# A nanobody against a HicA family toxin

The target was a bacterial HicA family toxin from a type II toxin-antitoxin system.

Target sequence: MTSGLPVLSGRKVVRILEKFGWQVVRQSSSHIIMVKEGEAVTLSVPDHYEVAKGTLRSLIRSAGLTVEQFVSAI

Starting nanobody, numbered sequentially along the chain: QVQLQESGGGLVQAGGSLRLSCAASGSITDDTLVGWYRQAPGKQREFVAISTDERILYAGSVKGRFTISRDNAKNTVYLQMNSLEPEDTAVYYCNVFEDDVQYWGQGTQVTVSA

None of these nanobodies was made or assayed, so every structure and outcome here is a computed prediction.

## CDR1, CDR2 and the CDR3 contacts

The first variant combined D31->E and L33->I in CDR1 and was superior to the starting design by the score. Position 31 only grazed target R26 with either acid. The binder's new I33 kept the leucine's contact with target I33 and also packed against target R26. That extra packing may explain the gain, though the changes were not separated. Both entered the current lead.

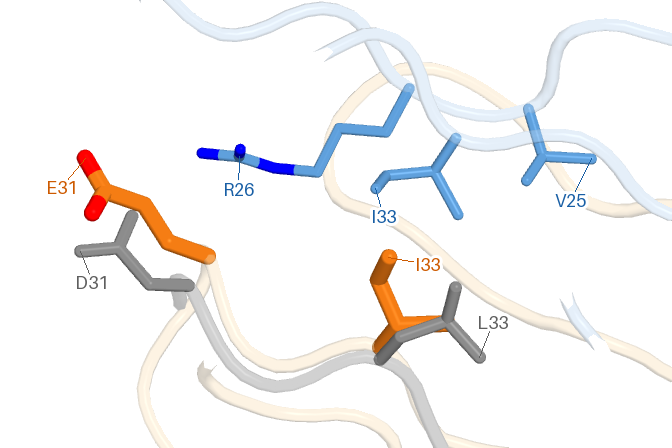
L33->I and D31->E near target V25, R26 and I33, with old side chains gray, new ones orange and target residues blue. In every panel, a dashed line is a polar contact in that particular model; the description keeps to bonds found in a majority of the models.

E54->D in CDR2 with F97->W in CDR3 was far inferior to the current lead. E54 had lain against target R26 and hydrogen-bonded to the backbone of target Q27, while F97 had rested on target I33 and T42. The variant could not be placed reliably, so either the shorter acid or the larger ring could have been responsible.

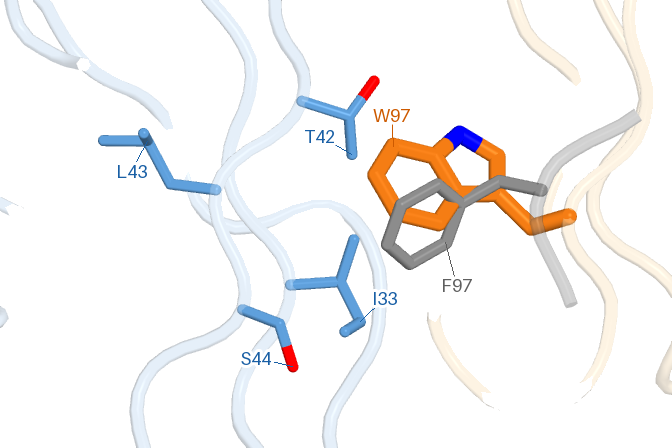
F97->W near target I33, T42, L43 and S44, with the variant laid onto the earlier design's pose.

D53->N, alone in CDR2, scored as inferior. The aspartate had formed a salt bridge with target R26, which the asparagine hardly touched. Since the two side chains are nearly the same shape, the negative charge was probably what mattered.

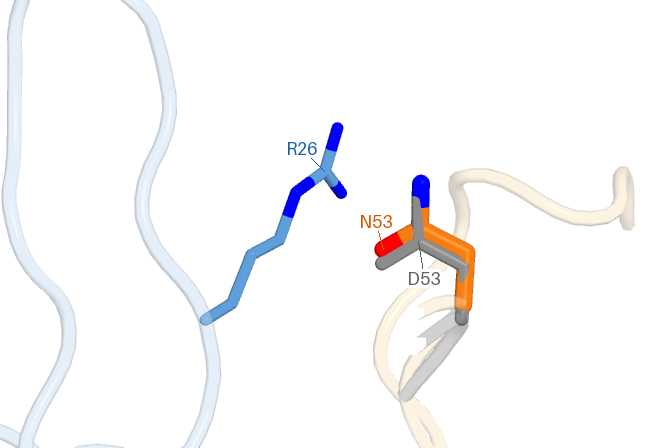
D53->N beside target R26.

Pairing E54->D with Y58->R, both in CDR2, gave a far inferior score. Y58 had only brushed target E37, whereas E54 had engaged target R26 and Q27. No dependable binding geometry emerged. The recurrence of D54 cast suspicion on it without clearing the arginine.

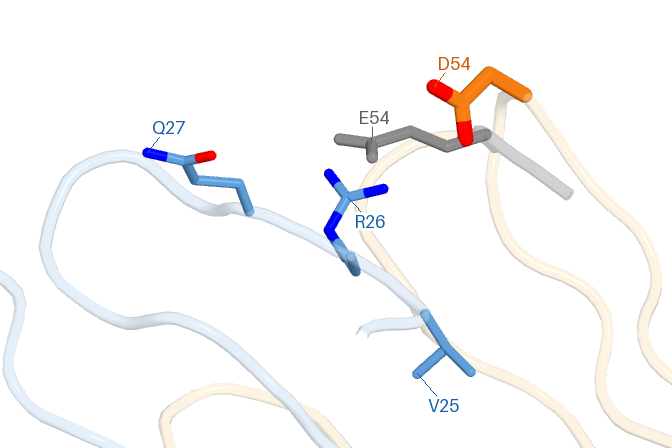
E54->D near target V25, R26 and Q27.

The CDR2 changes T52->N and D53->S together were far inferior by the score. T52 had packed against target V25 and R26 and hydrogen-bonded to the backbone of the former, next to the D53 salt bridge. The model found no convincing arrangement, plausibly because neighboring anchors on one target strand were altered at once.

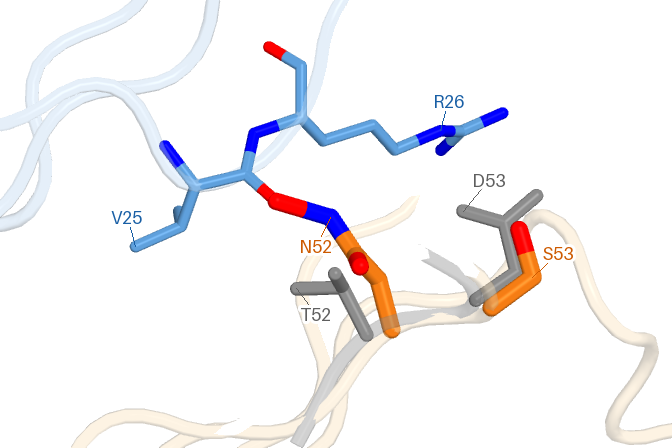
T52->N and D53->S near target V25 and R26.

With D53->S in CDR2 and Q102->I in CDR3, the score was far inferior. Q102 had hydrogen-bonded to the backbone of target A40 and T42 and to that threonine's side chain. An isoleucine side chain cannot make such bonds, and serine lacks the charge for a salt bridge to target R26. The complex was too uncertain to apportion the loss.

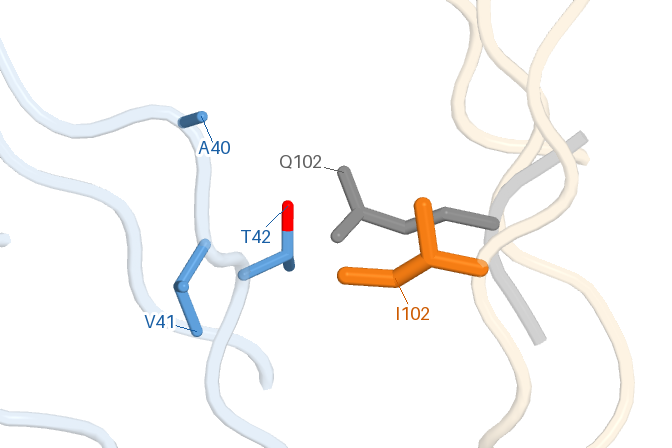
Q102->I near target A40, V41 and T42.

E54->Q in CDR2 with D100->Q in CDR3 proved superior. Q54 preserved the glutamate's contacts with target R26 and Q27, suggesting that charge was dispensable there. The longer Q100 kept the hydrogen bond to target S44 and added packing and a hydrogen bond with target H31. Meanwhile, binder R55 traded packing on target V25 for a hydrogen bond to target Q23. Neither change could be credited alone, and both were carried forward.

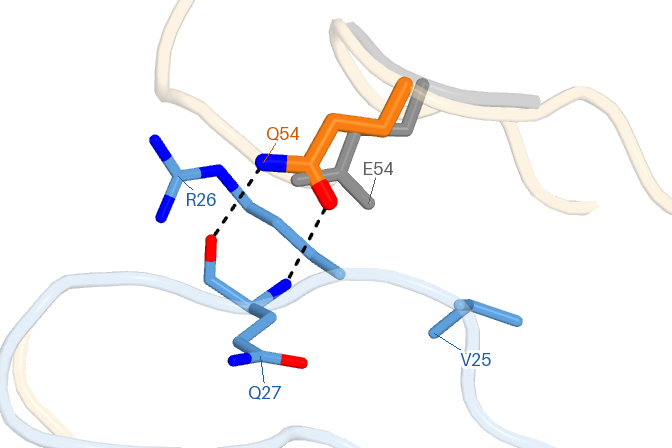
E54->Q near target V25, R26 and Q27.

## CDR2 along the target strand and loop

Q54->E with R55->K was inferior to the current lead. Position 54 made the same contacts as before. K55 retained the arginine's hydrogen bond to the backbone of target V24 and packed on target V25, but missed target Q23, perhaps because lysine offers fewer ways to donate hydrogen bonds. Binder Q100 also lost its bond to target H31.

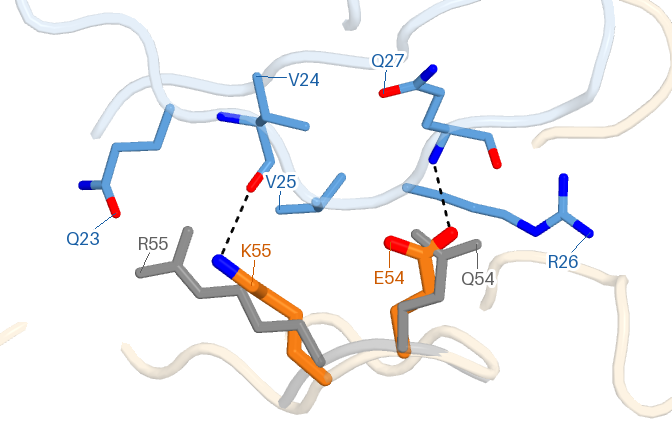
Q54->E and R55->K along target Q23, V24, V25, R26 and Q27.

R55->A by itself also came out inferior. The bonds to target Q23 and V24 vanished, leaving a faint touch on target V25. Elsewhere, binder F47 left target V35 and binder Q102 gained packing on target V41. Position 55 appeared to need a long hydrogen-bond donor.

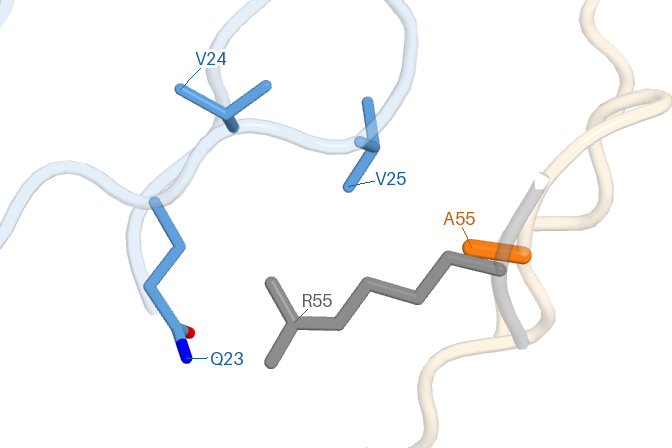
R55->A near target Q23, V24 and V25.

The score for Q54->W was far inferior. Tryptophan packed against target R26 and Q27 but gave up the backbone hydrogen bond. Binder D53 and R55 gained some packing, yet R55 and L57 lost their contacts with target Q23, and F47 lost target V35. The bulky ring probably shifted how the loop sat.

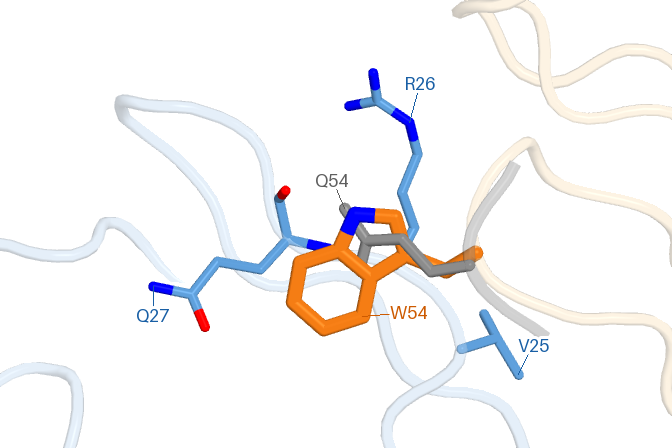
Q54->W near target V25, R26 and Q27.

A59->L, at the far end of CDR2, was superior by the score. Alanine had scarcely reached target E37, whereas leucine packed against it, presumably using the glutamate's nonpolar stem. This seemed to outweigh the loss of the backbone hydrogen bond from binder G60 to the same residue. L59 joined the current lead.

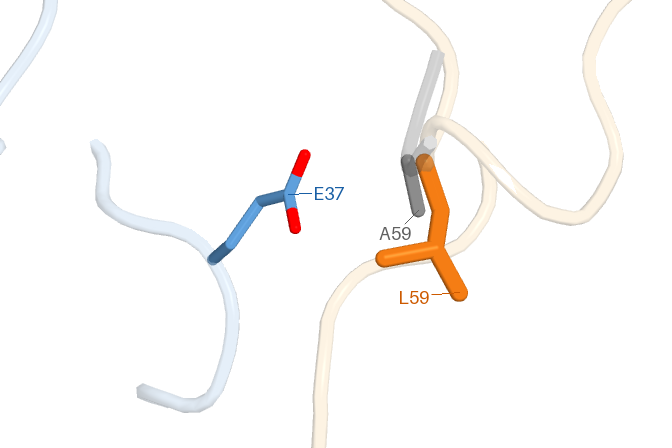
A59->L beside target E37.

R55->K with L59->P scored about level with the current lead. Lysine again held the backbone of target V24 and packed on target V25 without bonding to target Q23, while proline maintained the packing on target E37. Binder L57 and F97 lost packing on target V25 and S44, respectively. The contacts did not explain why these losses cost so little, and neither change was kept.

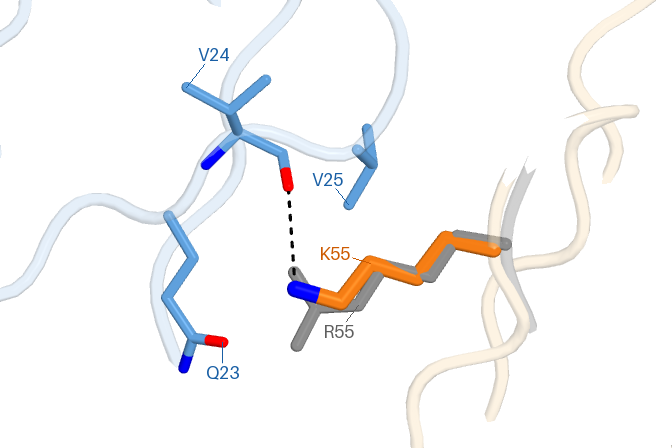
R55->K near target Q23, V24 and V25.

## Around target R26 and the CDR3 face

Q54->D in CDR2 with Q100->E in CDR3 was far inferior. D54 lost target R26 and Q27 and merely skimmed target V25, consistent with being one carbon too short. E100 hydrogen-bonded to target H31 and packed on target H31 and S44, but no longer bonded to the serine. Binder R55, L57 and F97 also shed contacts, so the damage was not local to either change.

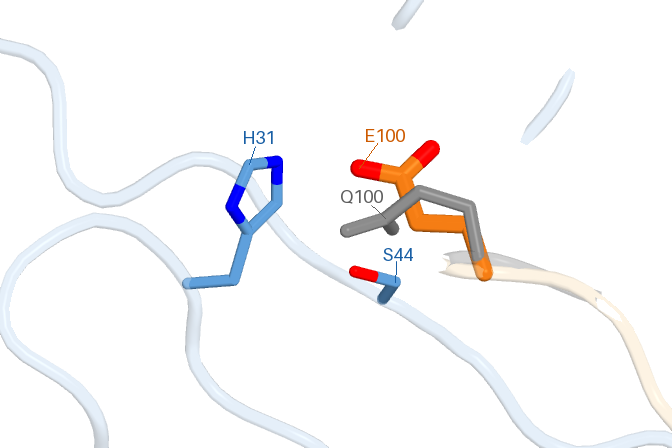
Q100->E beside target H31 and S44.

An inferior score followed E31->F in CDR1 with D53->A in CDR2. F31 packed on target R26, as the glutamate by then did, and added a hydrogen bond through its own backbone. A53, however, made no lasting contact, and the bonds from binder R55 to target Q23 and binder Q100 to target S44 disappeared. The missing salt bridge was a likely contributor, given the result with N53.

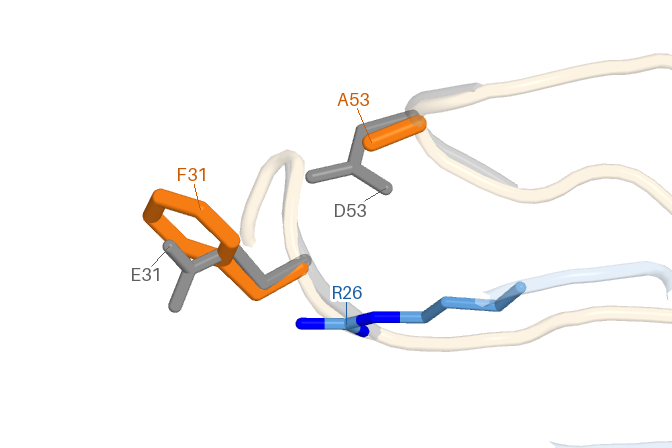
E31->F and D53->A around target R26.

On its own, Q102->W in CDR3 was far inferior by the score. Tryptophan still packed on and hydrogen-bonded to target T42, but lost both bonds to the target backbone and the packing on target V41. Framework residues R45 and E46 of the binder came away from target A40 and G38, although the G60 bond returned. An indole evidently could not stand in for an amide that both donates and accepts hydrogen bonds.

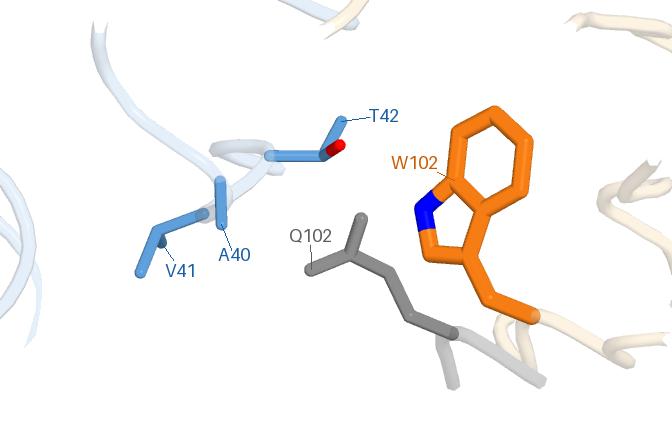
Q102->W near target A40, V41 and T42.

## CDR2 and the central packing

R55->K with L59->A, both in CDR2, scored as inferior. Lysine once more exchanged the bond to target Q23 for packing on target V25. Alanine surrendered the packing on target E37, while binder G60 recovered its bond there. As K55 had been tolerated alongside proline, the small side chain at 59 was the likelier cause.

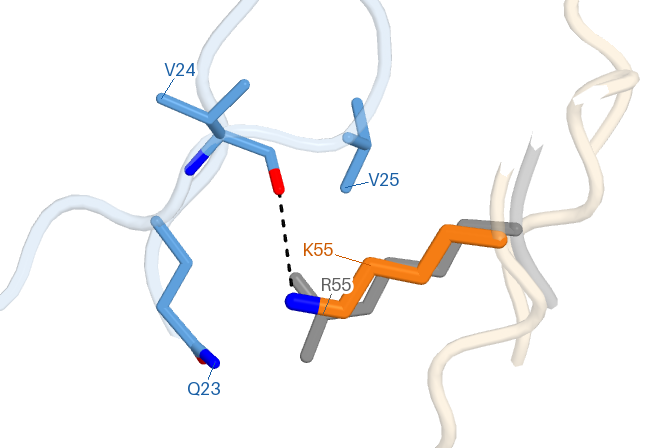
R55->K beside target Q23, V24 and V25.

Combining E31->Y in CDR1 with F97->Q in CDR3 was far inferior. Y31 made only glancing contact with target R26. Q97 replaced the ring's packing across target I33, T42 and S44 with a hydrogen bond to target T42, and binder Q102 lost its backbone bonds to target A40 and T42. The phenylalanine may have both covered this surface and positioned Q102, though its change was not isolated.

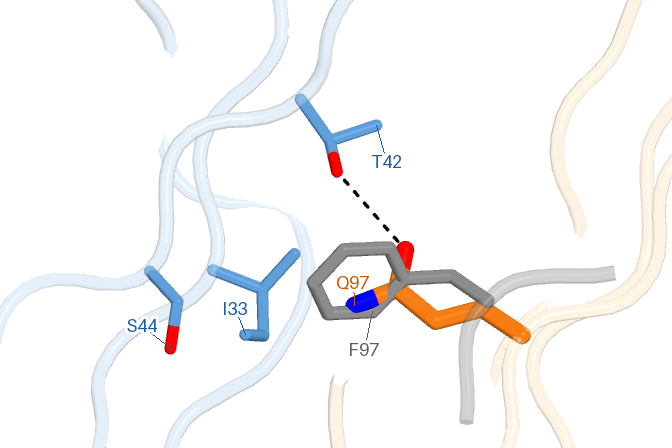
F97->Q near target I33, T42 and S44.

I50->L, a lone change in CDR2, gave a far inferior score. Isoleucine had packed on target V35, but leucine met target V25 instead. Binder F47 lost target V35 and K36, and binder E46 lost target G38. The two residues are isomers, so the position of the branch probably governed how the neighboring framework seated.

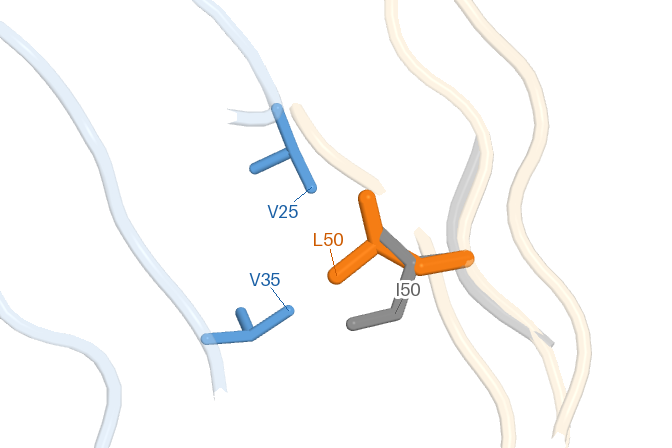
I50->L near target V25 and V35.

E31->D in CDR1 with Q54->D in CDR2 was far inferior to the current lead. D31 kept the packing on target R26 and added a salt bridge and a backbone hydrogen bond to it. D54 again lost target R26 and Q27, barely reaching target V25, and binder R55 lost its bond to target Q23. Every variant with D54 had fared very poorly, which implicated it, although it never appeared alone.

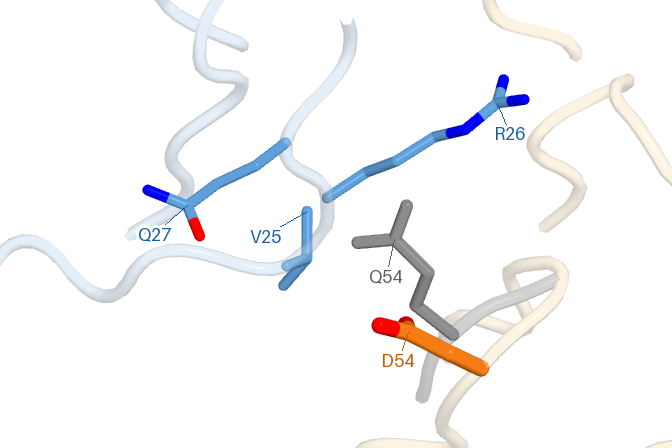
Q54->D near target V25, R26 and Q27.

## What this target wants from a binder

The best design carried D31->E, L33->I, E54->Q, A59->L and D100->Q. It was far superior to the start by the score, and its interface was predicted with confidence.

Final sequence: QVQLQESGGGLVQAGGSLRLSCAASGSITDETIVGWYRQAPGKQREFVAISTDQRILYLGSVKGRFTISRDNAKNTVYLQMNSLEPEDTAVYYCNVFEDQVQYWGQGTQVTVSA

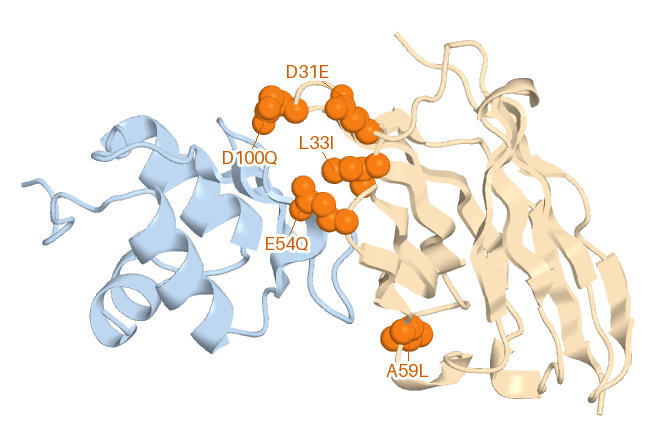
The whole final complex, with the target pale blue, the binder pale orange and side chains that differ from the start as orange spheres.

Along target Q23 to Q27, the predictions favored an acid at binder position 53 to pair with target R26, and a glutamine-length polar side chain at 54 to reach the target backbone. A long donor suited 55, preferably arginine, though lysine was tolerated in one pairing. Binder T52 supplied another backbone bond, with E31 and I33 packing against target R26.

For nonpolar packing, they favored the binder's beta-branched I50 on target V35, its F97 across target I33, T42 and S44, and more bulk than alanine at 59 against target E37. In CDR3, glutamine suited both 100, facing target H31 and S44, and 102, bonding to the backbone of target A40 and T42.

The predictions argued against neutralizing 53, shortening 54, truncating 55 to alanine, putting leucine at 50, or placing tryptophan at 54 or 102. Replacements of T52 and F97 also looked risky, although they were only seen alongside other changes.